Biochemist: The target is a DUF3168 domain-containing protein from Comamonas, or possibly one domain of it: MTVPFYRVAKASPAVLAVLGDPEPRIYPWGENDDEECAYPYVTFRTDLLPSNVLAGRACADEGQLSIDIWAQSDQSAKAVRDALRNAIELHCYINTIRDMGRDPSTRSYRISLDVSWWVRRT

The starting design is an 89-residue minibinder: SESVMFIKRKDFEKNREIILNIIRDVVKEYPESRLVEVDPKATGPGIRLVPLARGIMMIEQKGPDEEALEKIDEALEKAGIKALYETDN

Co-folded model of the target and the binder:
Amino acid sequence: MTVPFYRVAKASPAVLAVLGDPEPRIYPWGENDDEECAYPYVTFRTDLLPSNVLAGRACADEGQLSIDIWAQSDQSAKAVRDALRNAIELHCYINTIRDMGRDPSTRSYRISLDVSWWVRRT
Amino acid sequence: SESVMFIKRKDFEKNREIILNIIRDVVKEYPESRLVEVDPKATGPGIRLVPLARGIMMIEQKGPDEEALEKIDEALEKAGIKALYETDN
């Protein structure tokens, strides 16, 4: 069971406007991916937290989601950040948003979001 | 409804027949889910194989049979083909 980030983001017209339509440029992080893609794009990674029940009750699972926005300008990165935040904020808690500035090796701008996502058990 | 999963495109290329047979076997259990290898304009229910940038193959399920993609994921894992990321329930 995983976080439905791609599906929730794809449902947002604002996300499609900045990341592409009909298939937004949102990709899972992968070690084998050397193929270039168009800017701006987003990569993400999920780790499920252990199911710790501090109050002795079953509840929704929580996933940690790391999102990186890659863009060729600060303005583009921020436009993607705003579109993604608006698309997902009703489904998760956004723990941090970090503006990483321009990466000197890729010369692209990066904004990172760390979010806690609630997934219903079914 | 829609569900998606992702695999490496190289894993699909190496295991094309195995993956296609898994999908075909699962879709036999769900008459409304049909294999569609090409796609962005297909609109009906089914399983689609959508190549994306960055070496990713997306397997997309549309339609009423949401459990089909979970069965495909389980069968791929038993065949040693690991999903990169997430599926919906």

How does it sit?

Structural biologist: Every structure and binding effect here is inferred by computation, not observed. The binder's strand residues Val4, Phe6 and Met58 rest against target Tyr6, while its Phe6, Ile56 and Leu84 meet target Pro28. Binder Leu52, Ala53 and Arg54 lie on target Tyr27. Salt bridges join binder Arg9, Arg54, Glu60 and Asp88 to target Glu35, Asp33, Lys10 and Arg7, respectively.

Biochemist: Each round modifies the incumbent, the best design so far. What happens with Arg54 to Phe and Glu60 to Leu?

Structural biologist: The pair is computed to be unfavorable. No reliable pose emerges, so the new contacts are unknown. Both substitutions replace a salt-bridging side chain with a hydrophobic one, which may suit target Asp33 and Lys10 poorly.

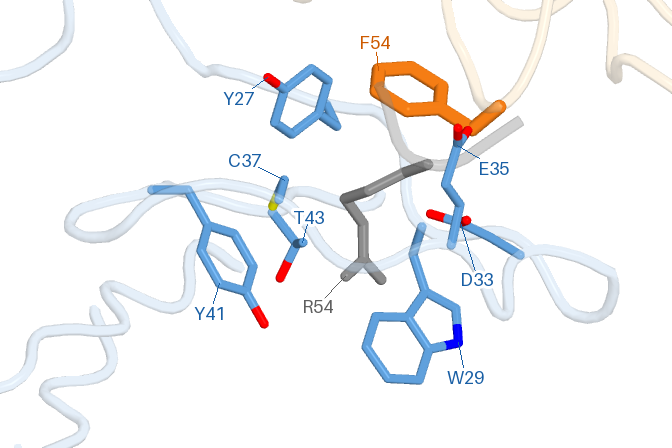
Arg54 to Phe, overlaid on the earlier pose near target Tyr27, Asp33 and Glu35, with the old side chain gray, the new one orange and target residues blue. The close-ups each come from a single predicted structure, whose polar contacts are dashed; a bond that most other predictions lack is treated as absent in the text.

Biochemist: And Leu52 to Asn with Glu86 to Arg?

Structural biologist: That comes out behind in the prediction. Asn52 still lies against target Tyr27, and Arg86 makes a backbone hydrogen bond to target Thr2, which Glu86 only grazed. However, binder Arg54 loses its salt bridge to target Asp33 and its backbone bond to target Glu35, perhaps outweighing that gain.

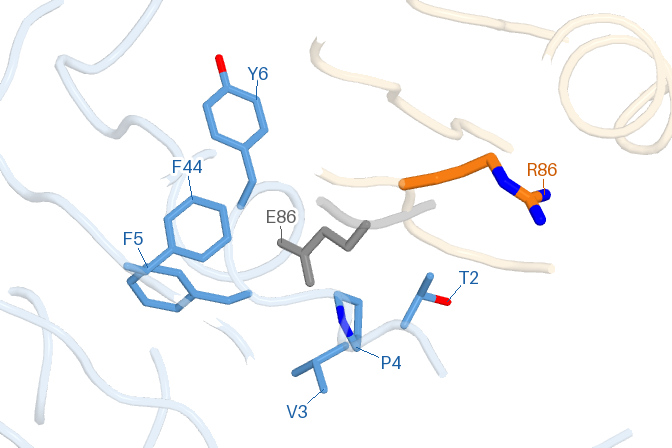
Glu86 to Arg, with target Thr2, Pro4 and Tyr6.

Biochemist: What about Leu84 to Arg?

Structural biologist: The modelled interface improves, making this the incumbent. Leu84 touched target Pro28; the longer arginine also reaches target Thr2 and Trp29. Binder Phe6, Lys8 and Ile56 now meet Trp29 too, although Arg54 stops packing against target Asp33. Enclosing the large tryptophan ring plausibly accounts for the gain.

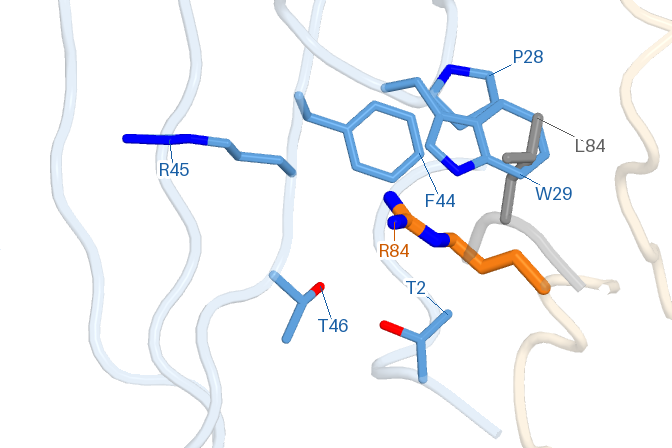
Leu84 to Arg, with the old binder overlaid on the new pose beside target Thr2, Pro28 and Trp29.

Biochemist: Phe6 to Trp and Glu60 to Asp?

Structural biologist: The modelled interface deteriorates sharply. The binder shifts, and its positions 6, 8, 56 and 84 all lose target Trp29. The shorter Asp60 gives up the salt bridge to target Lys10 while staying near the like-charged target Glu23. Either extra bulk or lost reach could be responsible.

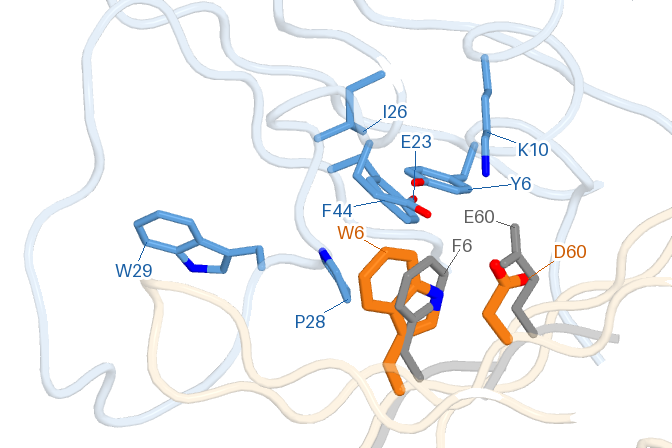
Phe6 to Trp and Glu60 to Asp, with target Tyr6, Lys10, Glu23 and Trp29.

Biochemist: How do Pro40 to Ala and Leu52 to Phe fare?

Structural biologist: They come out far behind in the prediction, with no dependable pose. Binder Leu52 lay against target Tyr27, where a rigid ring might not fit. Pro40 had no lasting target contact, but removing it could loosen its loop.

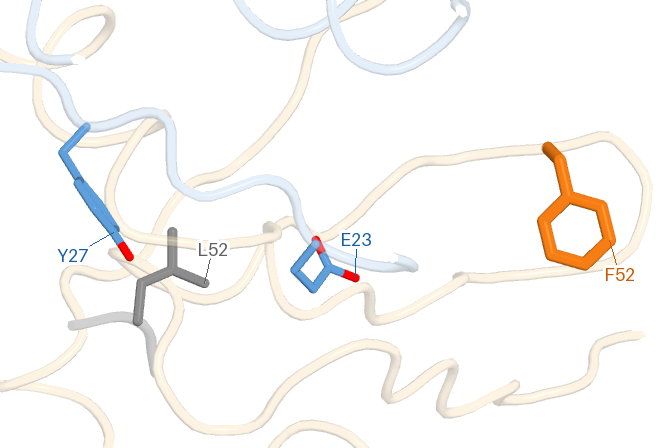
Leu52 to Phe, overlaid on the earlier pose near target Glu23 and Tyr27.

Biochemist: Glu2 to Gln with Arg84 to Phe?

Structural biologist: This is computed to be unfavorable. Gln2 keeps the backbone bond to target Arg7, and Phe84 adds target Phe44 and Thr46 to the arginine's contacts. Yet binder Ile56 leaves target Pro28, and binder Glu86 and Thr87 lose their hold on target Thr2. More packing at one position may come at the expense of others.

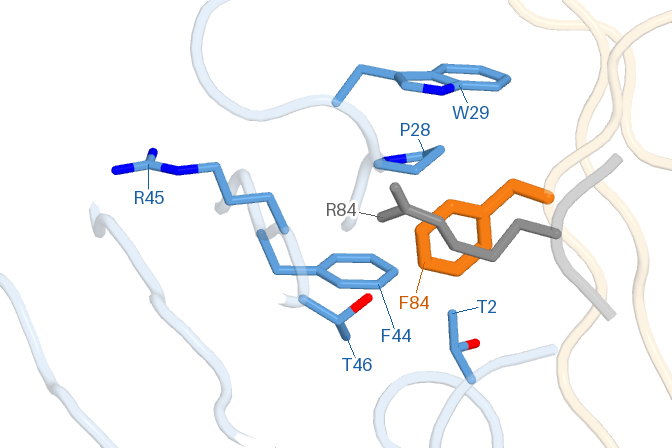
Arg84 to Phe, with target Trp29, Phe44 and Thr46.

Biochemist: What do Ala53 to Gly and Glu86 to Arg do?

Structural biologist: Together they are computed to be strongly unfavorable. Gly53 only skims target Tyr27, where alanine packed. In the incumbent, Glu86 hydrogen-bonds to the backbone of target Phe5, Tyr6 and Arg7, at the start of a helix, where exposed amide groups suit a carboxylate. Arginine loses those bonds, a likely cost. Binder Tyr85 finds new contacts but loses its backbone pairing with target Thr2.

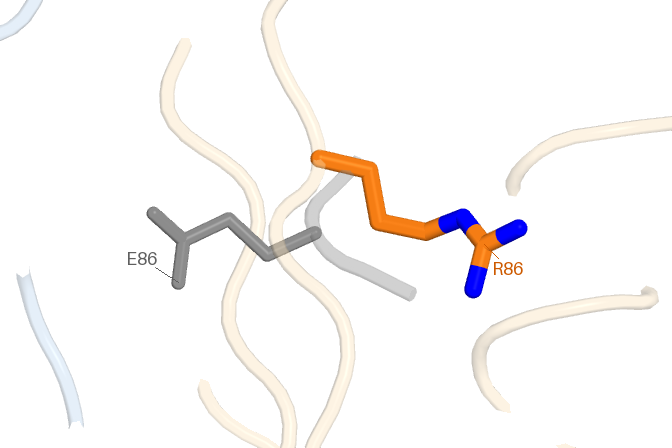
Glu86 to Arg, with the old binder overlaid on the new pose and no target residue near enough to draw.

Biochemist: Lys8 to Asp and Asn89 to Asp?

Structural biologist: The modelled interface deteriorates. Lys8 lay along target Trp29, whereas the short Asp8 merely brushes target Asn32. Binder Phe6, Ile56 and Arg84 lose Trp29 as well, so the lysine may help organize that cluster. Position 89 makes only glancing contacts before and after.

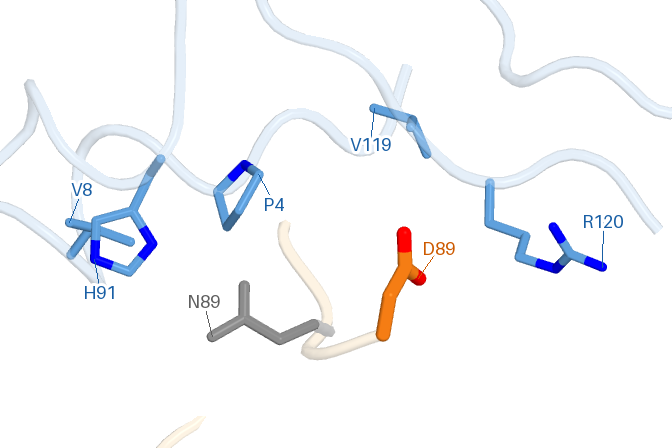
Asn89 to Asp, with target Pro4, Val119 and Arg120.

Biochemist: What about Glu2 to Leu with Ala53 to Gly?

Structural biologist: This pair comes out ahead in the prediction and becomes the incumbent. Leu2 retains the backbone bond to target Arg7 and adds packing against it, plausibly along arginine's hydrocarbon stem. Gly53 trades packing on target Tyr27 for light contact with it and target Glu35. Neither substitution can be credited separately.

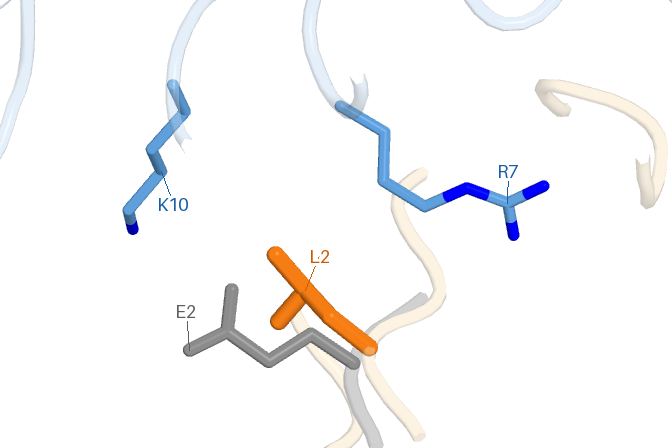
Glu2 to Leu, with target Arg7 and Lys10.

Biochemist: Phe6 to Tyr and Arg84 to Gln?

Structural biologist: They are computed to be unfavorable. The new tyrosine keeps the phenylalanine's partners and adds target Phe44, while Gln84 keeps target Thr2 and Trp29 and hydrogen-bonds to the latter. The cost may lie elsewhere: binder Arg54 and Thr87 lose hydrogen bonds to target Asn32 and Arg7, respectively.

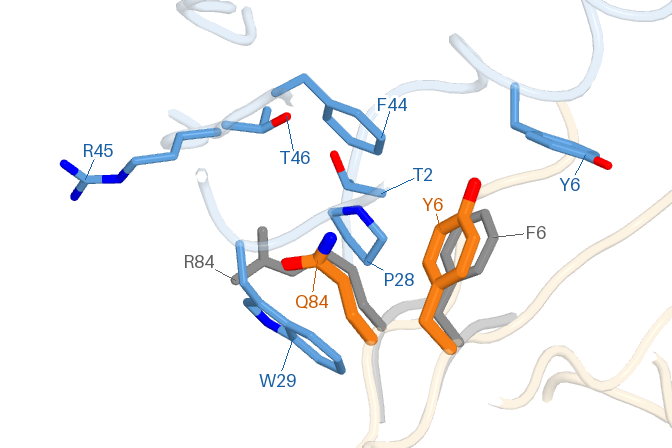
Phe6 to Tyr and Arg84 to Gln, with target Tyr6, Trp29 and Phe44.

Biochemist: And Val50 to Ile?

Structural biologist: The modelled interface is essentially unchanged, so the incumbent stays. Both branched side chains rest against target Glu23, and the extra carbon seems to add little.

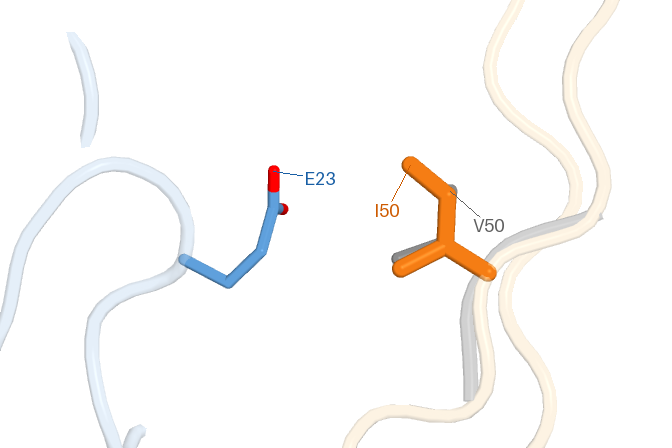
Val50 to Ile, with target Glu23.

Biochemist: Suppose Val50 to Ile comes with Arg84 to Leu?

Structural biologist: That falls far behind in the prediction, and the pose is uncertain. Ile50 alone was neutral, which points to replacing Arg84, against target Thr2 and Trp29, or to the combination.

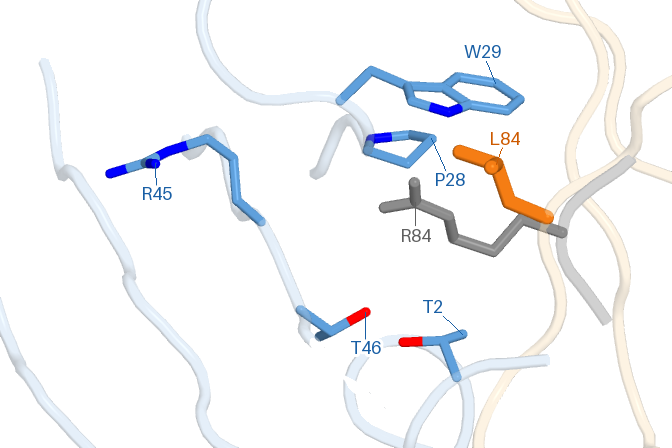
Arg84 to Leu, overlaid on the earlier pose near target Thr2, Pro28 and Trp29.

Biochemist: What does Phe6 to Gly do?

Structural biologist: It is computed to be strongly unfavorable, leaving no trustworthy pose. The binder's ring spanned target Tyr6, Pro28 and Trp29. Glycine removes that hydrophobic surface and may also weaken the binder's strand.

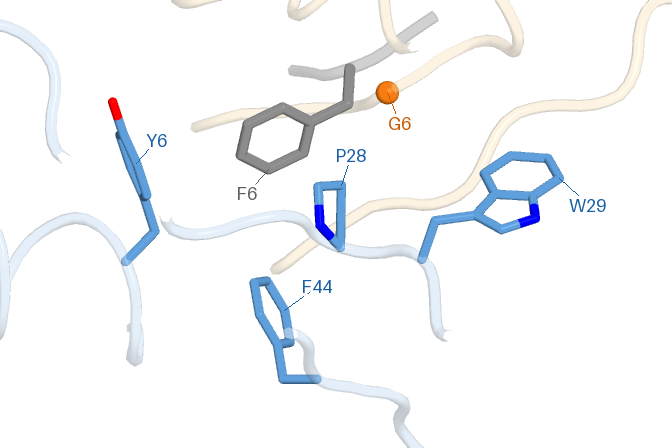
Phe6 to Gly, with target Tyr6, Pro28 and Trp29.

Biochemist: Asn89 to Asp on its own?

Structural biologist: It comes out about level in the prediction and is not kept. The asparagine's hydrogen bond to target His91 gives way to slight contacts, suggesting that this terminal bond matters little.

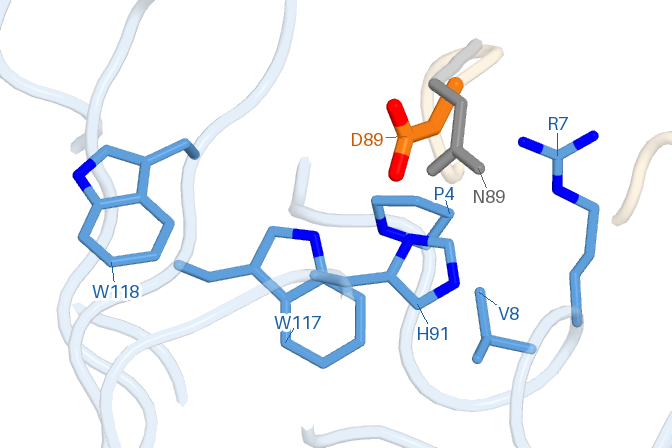
Asn89 to Asp, with target Pro4, Arg7 and His91.

Biochemist: Ala42 to Lys together with Arg84 to Leu?

Structural biologist: The modelled interface deteriorates greatly, with no credible pose. Binder Arg84 met target Thr2 and Trp29, while Ala42 had no persistent target contact. The contacts cannot say which change is responsible.

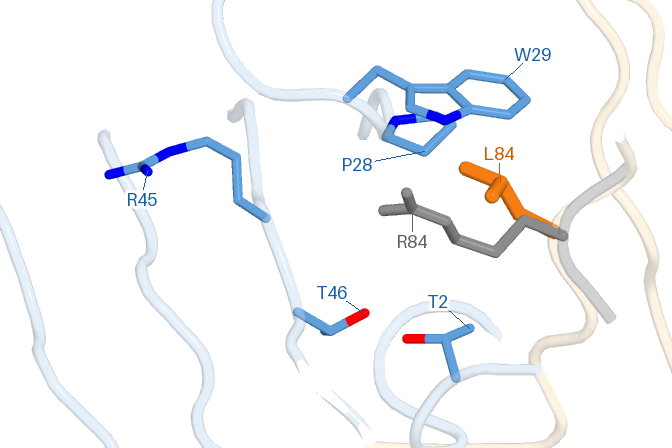
Arg84 to Leu, superimposed on the earlier pose beside target Thr2 and Trp29.

Biochemist: Met5 to Leu with Val50 to Ile?

Structural biologist: These come out behind in the prediction. Binder position 5 stays off the target, and Ile50 still meets target Glu23. Binder Arg84 gains target Phe44 and Thr46, but Thr87 loses its backbone pairing with target Thr2. Since Ile50 alone was neutral, Leu5 may be acting indirectly.

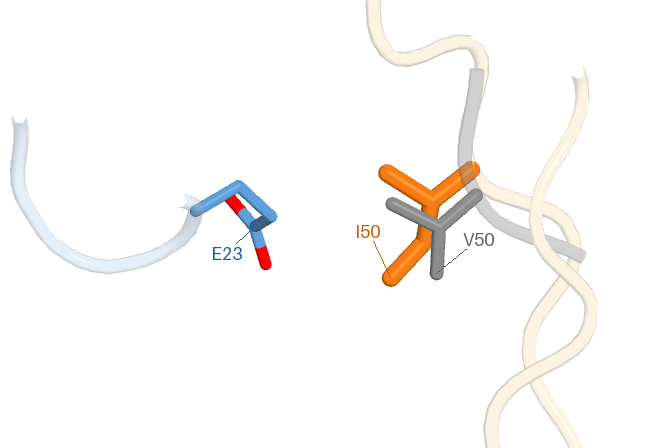
Val50 to Ile, beside target Glu23.

Biochemist: And Glu29 to Lys with Arg84 to Leu?

Structural biologist: The combination is computed to be favorable and becomes the incumbent. Leu84 packs against target Thr2 and Trp29, as arginine did, and binder Arg54 stops packing against target Asn32. Binder position 29, in a helix, has no sustained target contact either way. The contacts do not explain the gain; given the other Leu84 variants, that residue's effect seems to depend on context.

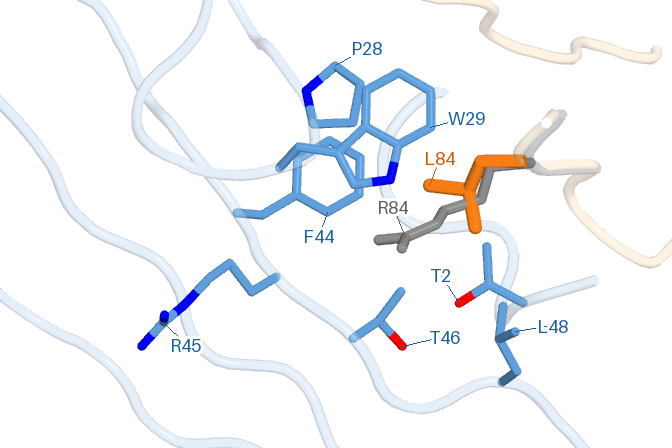
Arg84 to Leu, with target Thr2, Trp29 and Phe44.

Biochemist: What about Leu35 to Phe and Ala42 to Lys?

Structural biologist: They come out far behind in the prediction, and no convincing pose forms. Neither binder loop position had a stable target contact, so any harm may come through the binder's own fold.

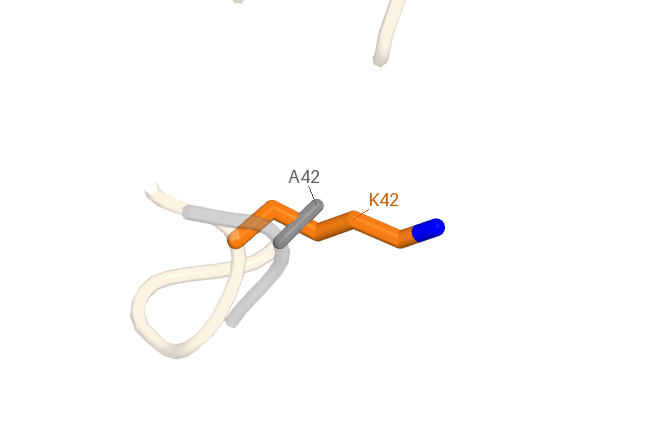
Ala42 to Lys, overlaid on the earlier pose, with no target residue near enough to draw.

Biochemist: Which design is best overall?

Structural biologist: It carries Glu2 to Leu, Glu29 to Lys and Ala53 to Gly, with position 84 back at leucine. It comes out far ahead of the start in the prediction, with a confidently modelled interface: SLSVMFIKRKDFEKNREIILNIIRDVVKKYPESRLVEVDPKATGPGIRLVPLGRGIMMIEQKGPDEEALEKIDEALEKAGIKALYETDN

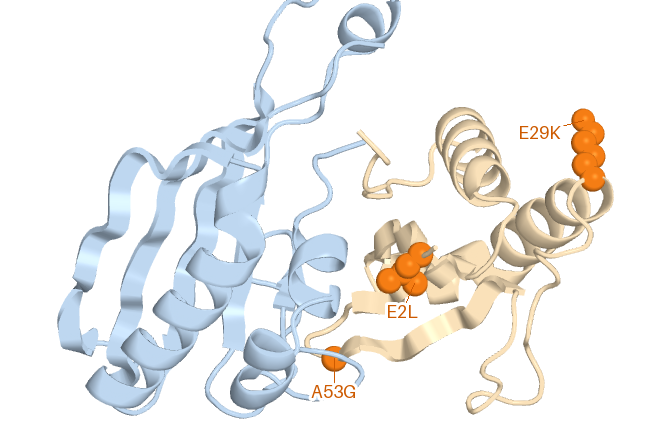
The final complex, with the target pale blue, the binder pale orange and side chains that differ from the start as orange spheres.

Biochemist: So what does this target want from a binder?

Structural biologist: The predictions favor a hydrophobic patch over target Tyr6, Pro28 and Trp29, with binder Phe6 flanked by Val4, Ile56, Met58 and the long chain of Lys8. Position 84 packs on Trp29 as arginine or leucine, depending on context. The best design also has Leu2 against target Arg7, and Leu52 and Arg54 against target Tyr27.

Around that patch, they favor binder Glu86 capping the target helix, and binder Tyr85 and Thr87 pairing with the backbone of target Thr2. Binder Arg54, Glu60 and Asp88 supply charges opposite to target Glu31, Lys10 and Arg7, respectively.

The clearest thing to avoid is removing the binder's Phe6 ring. Evidence from paired substitutions also argues against enlarging it, reversing the charge at binder 8 or 86, removing the charges at 54 and 60, or placing lysine at 42. Added contacts appear to help little when they disturb those already holding the pose.